# Mutational notes on a three-helix minibinder against a chitin-binding type-3 domain-containing protein

Target sequence: MDMIKLAAEMRTALQYFVTTLDAETQLDKMLEIPSMFPAYEVGKAYKVKDVISYGVNSVGDPQLYQVLQDHTSAAEWTPDTATSLYKAIGVTEGGYPVWVQPLGASDAYNTGDIVSHNGTLYISTMDGNVWSPETYPAGWEVYAE

Starting binder sequence: SRRRRRRRRYRRLRRIRRVFLEWMREQGGDVSEAEEFFEAALEMIDNEDDVDEEDVEKIMDLL

The target is a chitin-binding type-3 domain-containing protein, possibly one domain of it, and the binder is a 63-residue minibinder with three helices. All structures and binding outcomes described here come from computational prediction; none is measured.

The target's site has two characters. One part is nonpolar, built from helix residues Met3, Ile4, Leu6, Ala7, Met10, Ala13, Leu14, Tyr16 and Phe17. The other is more polar: Lys29, Glu32 and Ser35 on one side, and Asp61, Leu103, Ser106 and Asp107 on another. In the starting model, the binder's arginine-rich first helix spans both parts. Its second and third helices, through Phe37, Phe38, Ile59 and Leu62, cover the nonpolar part.

Each step tests one or two mutations on the parent, the best design so far.

## 1. Glu36Asp and Ala40Val

Both mutations lie on the binder's second helix. In the parent, Glu36 has only slight contact with the target's Met1, while Ala40 rests against the target's Met3.

Regarding the target, the Glu36Asp/Ala40Val variant is predicted to be about as good a binder as the parent, which is retained. Asp36 and Val40 keep the same neighbors. Both changes are conservative in charge or polarity, which probably explains the small effect.

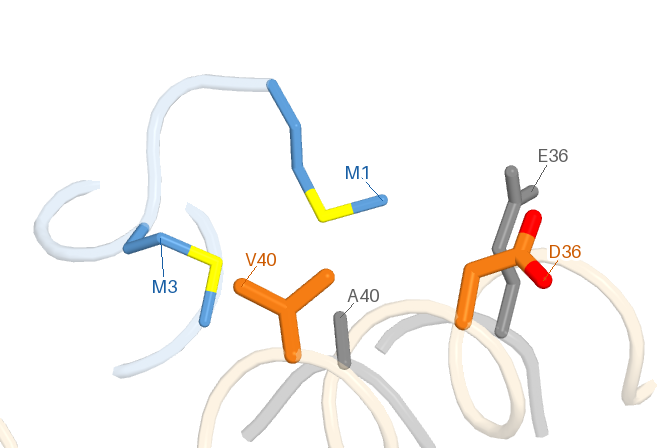
Close-up of Glu36Asp and Ala40Val near target residues Met1 and Met3, with the old side chains in gray, the new ones in orange and the target's residues in blue. These views use one predicted model apiece and draw its polar contacts as dashes; only those that persist from model to model count as bonds in the text.

## 2. Arg7Asn and Tyr10Arg

These mutations sit near the start of the first helix. The parent's Arg7 side chain hydrogen-bonds to the backbone of the target's Ala105 and Ser106, and Tyr10 lightly touches Ser106.

Arg7Asn/Tyr10Arg is predicted to leave the hold of the binder on the target much as it was, and the parent stays. Neither Asn7 nor Arg10 settles against the target. The lost contacts therefore seem to contribute little, perhaps because they lie at the polar edge of the site.

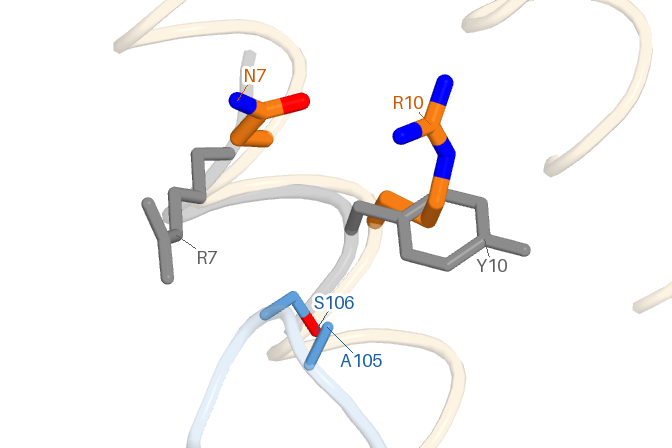
Close-up of Arg7Asn and Tyr10Arg near target residues Ala105 and Ser106.

## 3. Leu62Ile

This single mutation is near the end of the third helix. The parent's Leu62 lies against the target's Ala7 and Ala8, and its backbone hydrogen-bonds to the target's Arg11.

The Leu62Ile variant is likely to bind the target more avidly than the parent, and it becomes the new parent. Ile62 keeps both alanines and adds the target's Ile4, while the backbone hydrogen bond to Arg11 passes to the binder's Leu63. The likely benefit is a broader nonpolar contact.

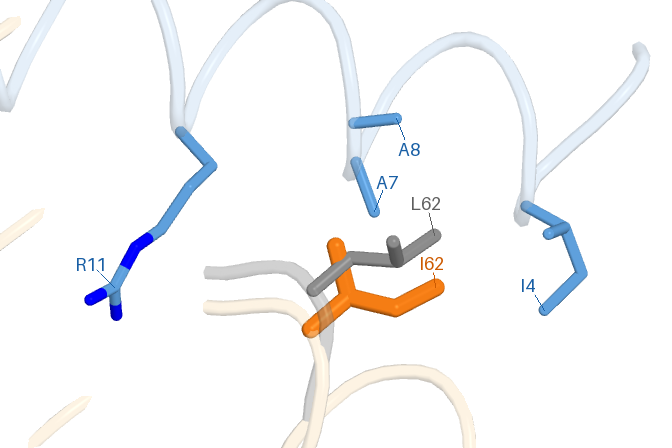
Close-up of Leu62Ile near target residues Ile4, Ala7, Ala8 and Arg11.

## 4. Met44Leu and Leu63Arg

Met44, on the second helix, grazes the target's Met3. Leu63, at the binder's C-terminus, touches the target's Ala7 and makes a backbone hydrogen bond to its Arg11.

Regarding the target, the Met44Leu/Leu63Arg variant is predicted to be a much worse binder than the parent, which is retained. Leu44 makes no lasting contact, and Arg63 hydrogen-bonds with the target's Ser53 instead of staying at Ala7. The binder's Glu22 also loses its salt bridge with the target's Lys29. Placing a charge where a nonpolar side chain had been may contribute, but the pair is not separated.

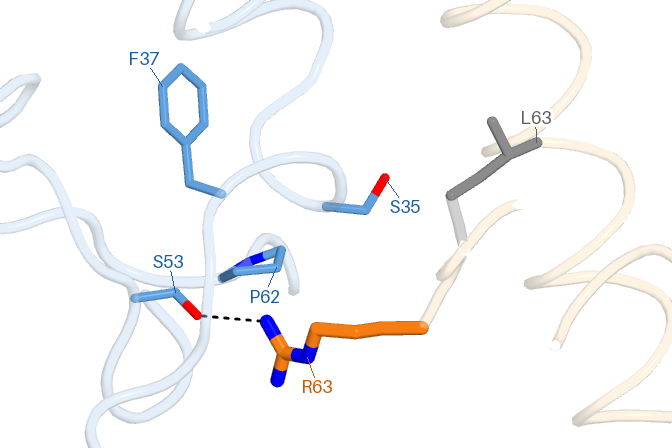
Close-up of Leu63Arg near target residues Ser35, Phe37, Ser53 and Pro62, with the old binder laid onto the new pose.

## 5. Arg18Ser and Ile62Val

Arg18, midway along the first helix, forms a salt bridge with the target's Glu32 and lies against its Leu103. Ile62 covers the target's Ile4, Ala7 and Ala8.

Arg18Ser/Ile62Val is predicted to leave the hold of the binder on the target looser than in the parent, so the parent stays. Ser18 retains only a faint contact with Leu103. Val62 keeps the alanines and regains the backbone hydrogen bond to Arg11, but loses Ile4. Losing charge pairing at 18 and nonpolar bulk at 62 could each matter.

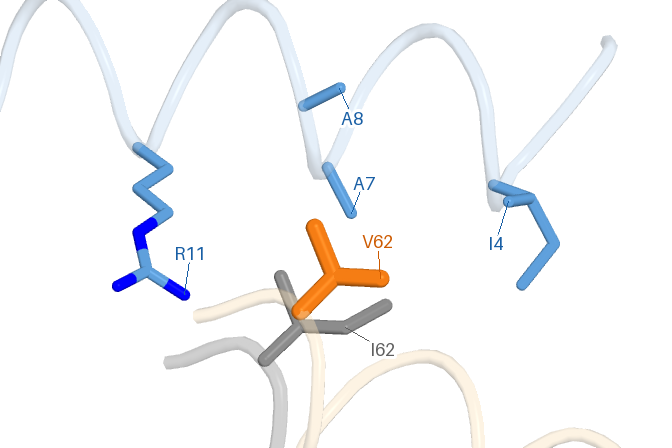
Close-up of Ile62Val near target residues Ile4, Ala7, Ala8 and Arg11.

## 6. Tyr10Phe and Arg18Phe

Tyr10 rests on the target's Ser106. Arg18 again offers its salt bridge to the target's Glu32 and its contact with Leu103.

The Tyr10Phe/Arg18Phe variant is likely to bind the target less avidly than the parent, which is kept. Phe10 touches Ser106 only lightly. Phe18 still lies on Leu103 but cannot pair with Glu32. The missing positive charge is a plausible cause, as it is for serine at this position, though both tests include a second mutation.

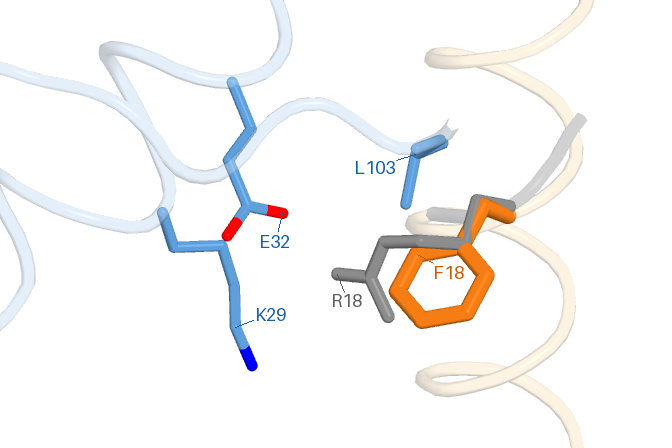
Close-up of Arg18Phe near target residues Lys29, Glu32 and Leu103.

## 7. Arg18Lys and Phe20Tyr

Both mutations are on the first helix. Arg18 pairs with the target's Glu32 and touches Leu103, while Phe20 sits among the target's Met10, Ala13 and Leu14.

Regarding the target, the Arg18Lys/Phe20Tyr variant is predicted to be a better binder than the parent, and it is carried forward as the new one. Lys18 keeps the salt bridge and the Leu103 contact, despite lying near the target's like-charged Lys29. Tyr20 keeps Met10 and Leu14 but gives up Ala13. Charge at 18 and aromaticity at 20 are preserved, yet the contacts do not explain the gain.

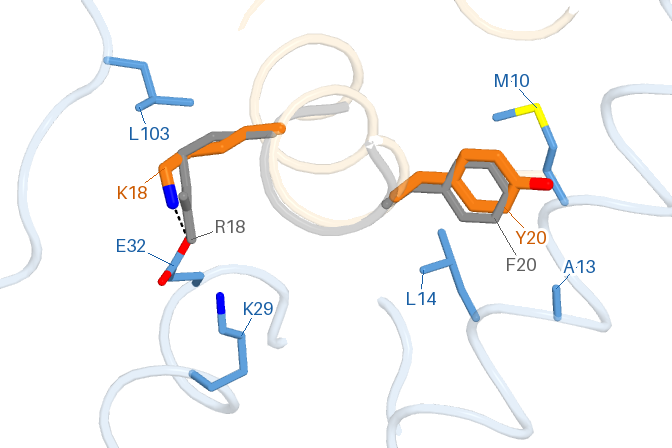
Close-up of Arg18Lys and Phe20Tyr near target residues Met10, Ala13, Leu14, Lys29, Glu32 and Leu103.

## 8. Phe38Asn

This single mutation is on the second helix, where the parent's Phe38 lies against the target's Met10.

Phe38Asn is predicted to leave the hold of the binder on the target looser than in the parent, so the parent stays. Asn38 has no lasting contact with the target. A small polar amide is probably a poor substitute for an aromatic ring beside methionine, and here no second mutation clouds the comparison.

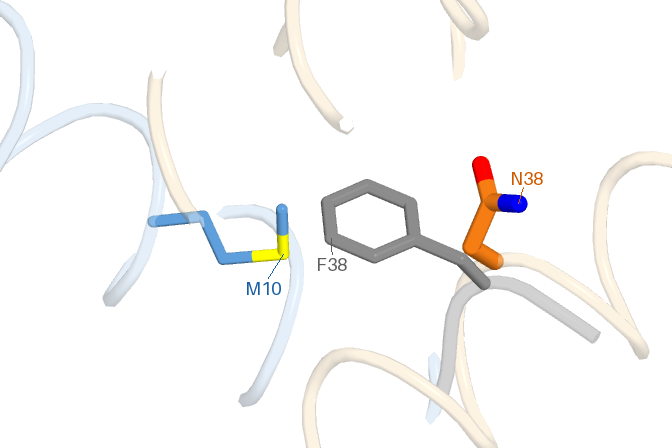
Close-up of Phe38Asn near target residue Met10.

## 9. Ala41Leu

Ala41, also on the second helix, makes only marginal contact with the target's Met3.

The Ala41Leu variant is likely to bind the target about as well as the parent, which is retained. Leu41 is larger but gains no more of Met3. Elsewhere, the binder's Arg14 loses its contacts with the target's Leu103. The near-neutral result suggests that position 41 lies at the margin of the interface.

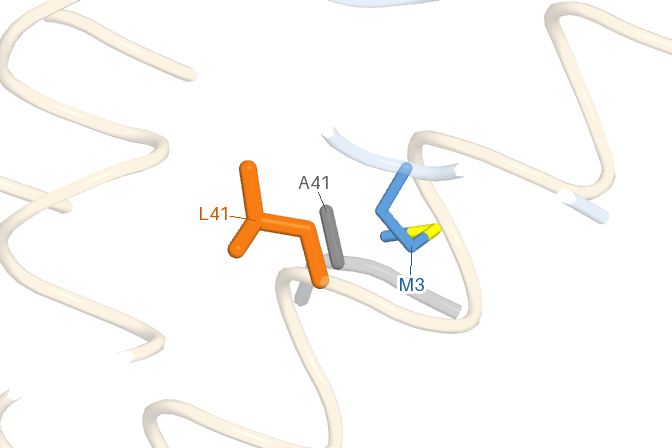
Close-up of Ala41Leu near target residue Met3.

## 10. Arg14Glu and Phe37Lys

Arg14, on the first helix, lies on the target's Leu103 and its side chain hydrogen-bonds to that residue's backbone. Phe37, on the second helix, reaches the target's Met1, Met3, Leu6, Ala7 and Met10.

Regarding the target, the Arg14Glu/Phe37Lys variant is predicted to be a far worse binder than the parent, which stays. Glu14 has only weak contact with Leu103 and Ser106. Lys37 keeps Leu6 and Met10 and forms a salt bridge with the target's Glu9, but loses the other three contacts. That new charge pair probably does not repay the lost nonpolar contact, although Arg14Glu may share the blame.

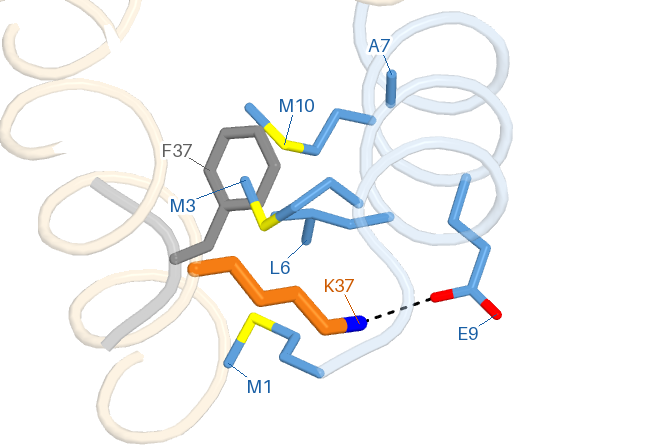
Close-up of Phe37Lys near target residues Met1, Met3, Leu6, Ala7, Glu9 and Met10.

## 11. Arg15Trp and Tyr20Val

Both are first-helix mutations. Arg15 forms a salt bridge with the target's Asp107 and touches Leu103, while Tyr20 contacts the target's Met10 and Leu14.

Arg15Trp/Tyr20Val is predicted to leave the hold of the binder on the target far looser than in the parent, which is kept. The model gives no reliable placement for this variant, so no new contacts can be read. Loss of the positive charge facing Asp107 is one possible reason; loss of the aromatic ring at 20 is another.

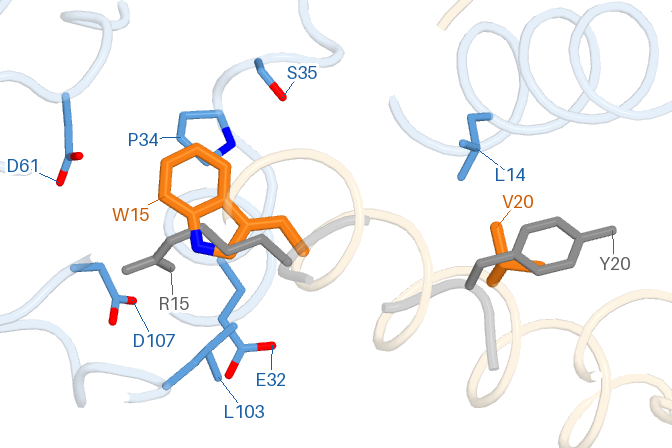
Close-up of Arg15Trp and Tyr20Val near target residues Leu14, Glu32, Pro34, Ser35, Asp61, Leu103 and Asp107.

## 12. Lys18Arg and Phe37Lys

Lys18 pairs with the target's Glu32 and touches Leu103. Phe37 covers the target's Met1, Met3, Leu6, Ala7 and Met10.

The Lys18Arg/Phe37Lys variant is likely to bind the target far less avidly than the parent, which stays. Arg18 retains both of the contacts made by Lys18. Lys37 again keeps Leu6 and Met10, pairs with Glu9 and loses the rest. Suspicion therefore falls on the charge at 37, in line with step 10, though neither test isolates it.

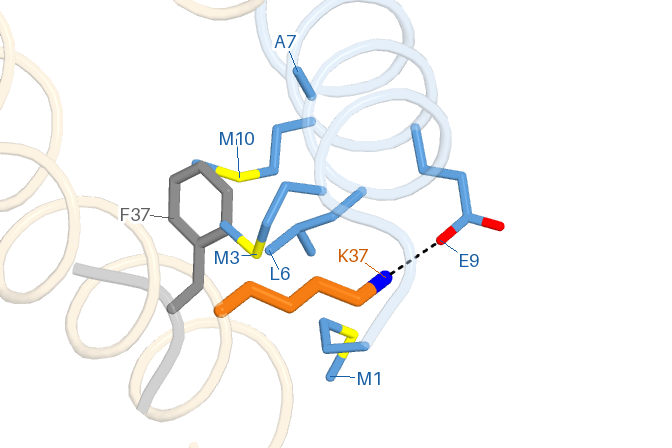
Close-up of Phe37Lys near target residues Met1, Met3, Leu6, Ala7, Glu9 and Met10.

## 13. Arg12Leu and Glu36Tyr

Arg12, on the first helix, just reaches the target's Ser35. Glu36, on the second, lies against the target's Met1.

Regarding the target, the Arg12Leu/Glu36Tyr variant is predicted to be a much worse binder than the parent, which is retained. Leu12 and Tyr36 touch the same target residues as before. The binder's Glu33 now lies near the like-charged Glu9 of the target, but the contacts do not convincingly account for so large a drop.

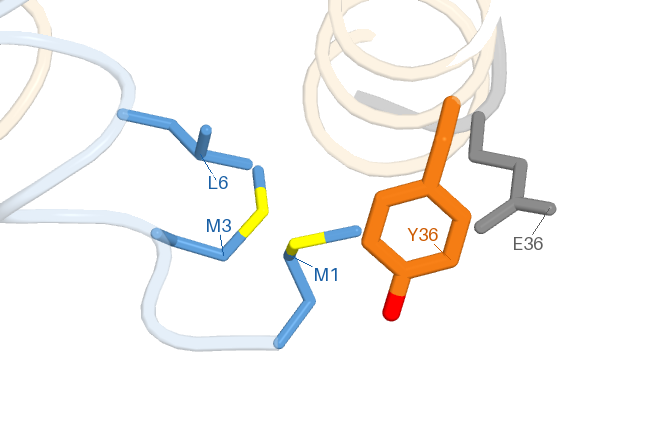
Close-up of Glu36Tyr near target residues Met1, Met3 and Leu6.

## 14. Arg12Glu and Val19Glu

Arg12 again has its marginal contact with the target's Ser35. Val19, deeper along the first helix, lies against the target's Phe17, Glu32 and Ile33.

Arg12Glu/Val19Glu is predicted to leave the hold of the binder on the target far looser than in the parent, so the parent stays. Glu12 gains a hydrogen bond with Ser35. Glu19 touches Phe17 and Lys29, loses Ile33 and sits near the like-charged Glu32. An acid in this partly nonpolar, partly acidic spot is a likely problem, although the two mutations are not tested apart.

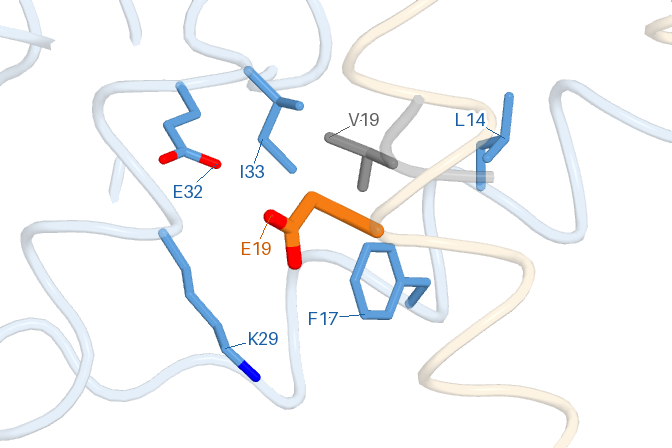
Close-up of Val19Glu near target residues Leu14, Phe17, Lys29, Glu32 and Ile33.

## 15. Arg14Thr and Phe37Ile

Arg14 holds the target's Leu103 through contact and a side-chain hydrogen bond to its backbone. Phe37 spans the target's Met1, Met3, Leu6, Ala7 and Met10.

The Arg14Thr/Phe37Ile variant is likely to bind the target less avidly than the parent, which is kept. Thr14 makes only weak contact with Leu103 and Ser106. Ile37 keeps Met3 and Leu6 but loses the other three. Isoleucine is nonpolar but smaller than phenylalanine, so it probably fills less of this patch.

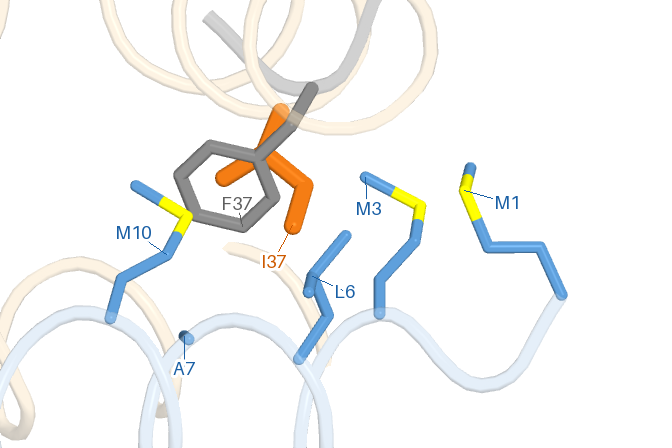
Close-up of Phe37Ile near target residues Met1, Met3, Leu6, Ala7 and Met10.

## 16. Arg11Lys and Arg14Met

Both mutations are on the first helix. Arg11 forms a salt bridge with the target's Asp61 and touches Ser106 and Asp107, while Arg14 engages Leu103.

Regarding the target, the Arg11Lys/Arg14Met variant is predicted to be a better binder than the parent, and it takes over as the new parent. Lys11 preserves every contact of Arg11, as expected for a swap of one positive charge for another. Met14 only skims Leu103. The binder's Ile16 gains the target's Leu14, but the contacts do not clearly explain the improvement.

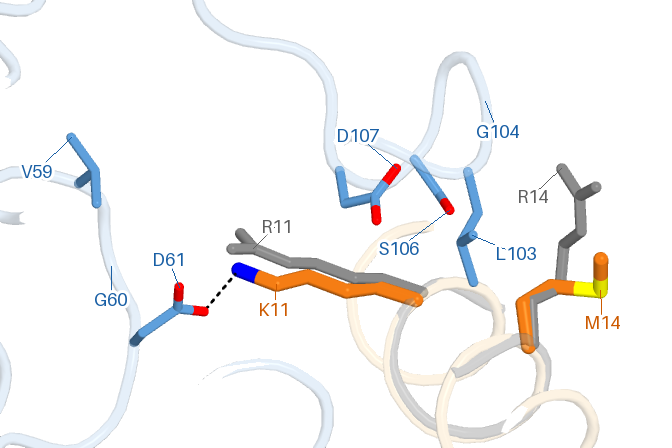
Close-up of Arg11Lys and Arg14Met near target residues Val59, Gly60, Asp61, Leu103, Gly104, Ser106 and Asp107.

## 17. Arg15Lys and Ala41Gly

In this parent, Arg15 forms salt bridges with both Asp61 and Asp107 of the target. Ala41 makes slight contact with the target's Met3.

Arg15Lys/Ala41Gly is predicted to leave the hold of the binder on the target looser than in the parent, which stays. Lys15 keeps Asp107 and adds Leu103 but loses Asp61, and the binder's Lys11 loses its own salt bridge to Asp61 as well. Gly41 touches Met3 as slightly as alanine did. Weaker charge pairing at Asp61 is the likelier cause, with some doubt left by the glycine.

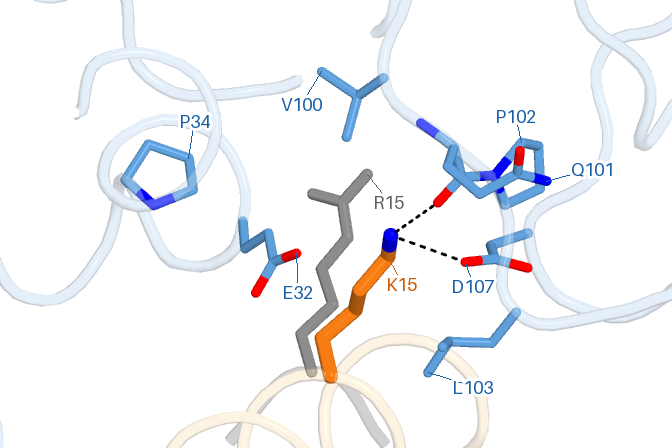
Close-up of Arg15Lys near target residues Glu32, Pro34, Val100, Gln101, Pro102, Leu103 and Asp107.

## 18. Arg15Phe and Tyr20Trp

Arg15 bridges the target's Asp61 and Asp107, and Tyr20 lies against the target's Met10 and Leu14.

The Arg15Phe/Tyr20Trp variant is likely to bind the target far less avidly than the parent, which is retained. Phe15 turns to Glu32, Val100 and Leu103, leaving both aspartates unpaired by this residue. Trp20 keeps its neighbors and adds Ala13. Since position 20 loses no contact, the missing charge at 15 is the likelier cause, though not a proven one.

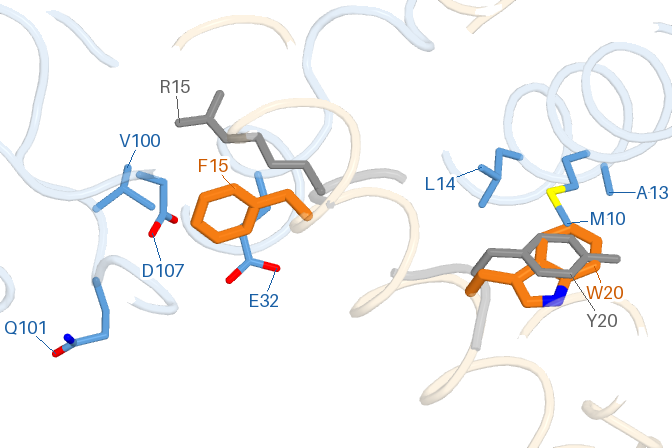
Close-up of Arg15Phe and Tyr20Trp near target residues Met10, Ala13, Leu14, Glu32, Val100, Gln101 and Asp107.

## The best design and what this target wants

The best design is the variant from step 16, which carries Arg11Lys, Arg14Met, Arg18Lys, Phe20Tyr and Leu62Ile and is predicted to bind far better than the starting design: SRRRRRRRRYKRLMRIRKVYLEWMREQGGDVSEAEEFFEAALEMIDNEDDVDEEDVEKIMDIL

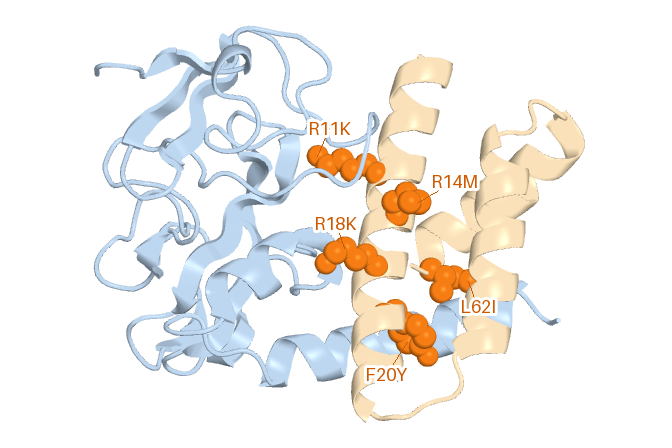
The whole final complex, with the target in pale blue, the binder in pale orange and the side chains that differ from the start as orange spheres.

The predictions favor a binder that matches both parts of the site. Against the nonpolar part, position 62 suits isoleucine over leucine, and position 38 wants its phenylalanine; each rests on a single-mutation test. Position 37 also appears to need phenylalanine, since both lysine and isoleucine give up contacts there, though always beside another mutation. Position 20 accepts phenylalanine or tyrosine, while the tests of valine and tryptophan are clouded by changes at 15.

Against the polar part, positive charges face the target's acids. Lysine at 11 meets Asp61, arginine at 15 meets Asp61 and Asp107, and lysine or arginine at 18 meets Glu32. Every replacement tried at 15, even lysine, comes in a weaker variant. Position 14 is less clear: methionine belongs to the best design, while glutamate and threonine appear only alongside changes at 37.

The predictions advise against lysine at 37, an acid at 19 close to Glu32, and loss of positive charge at 15 or 18, with the caution that these come from paired mutations. Positions 7 and 10 tolerate a joint change, and 41 tolerates leucine, so they offer more freedom than the core contacts.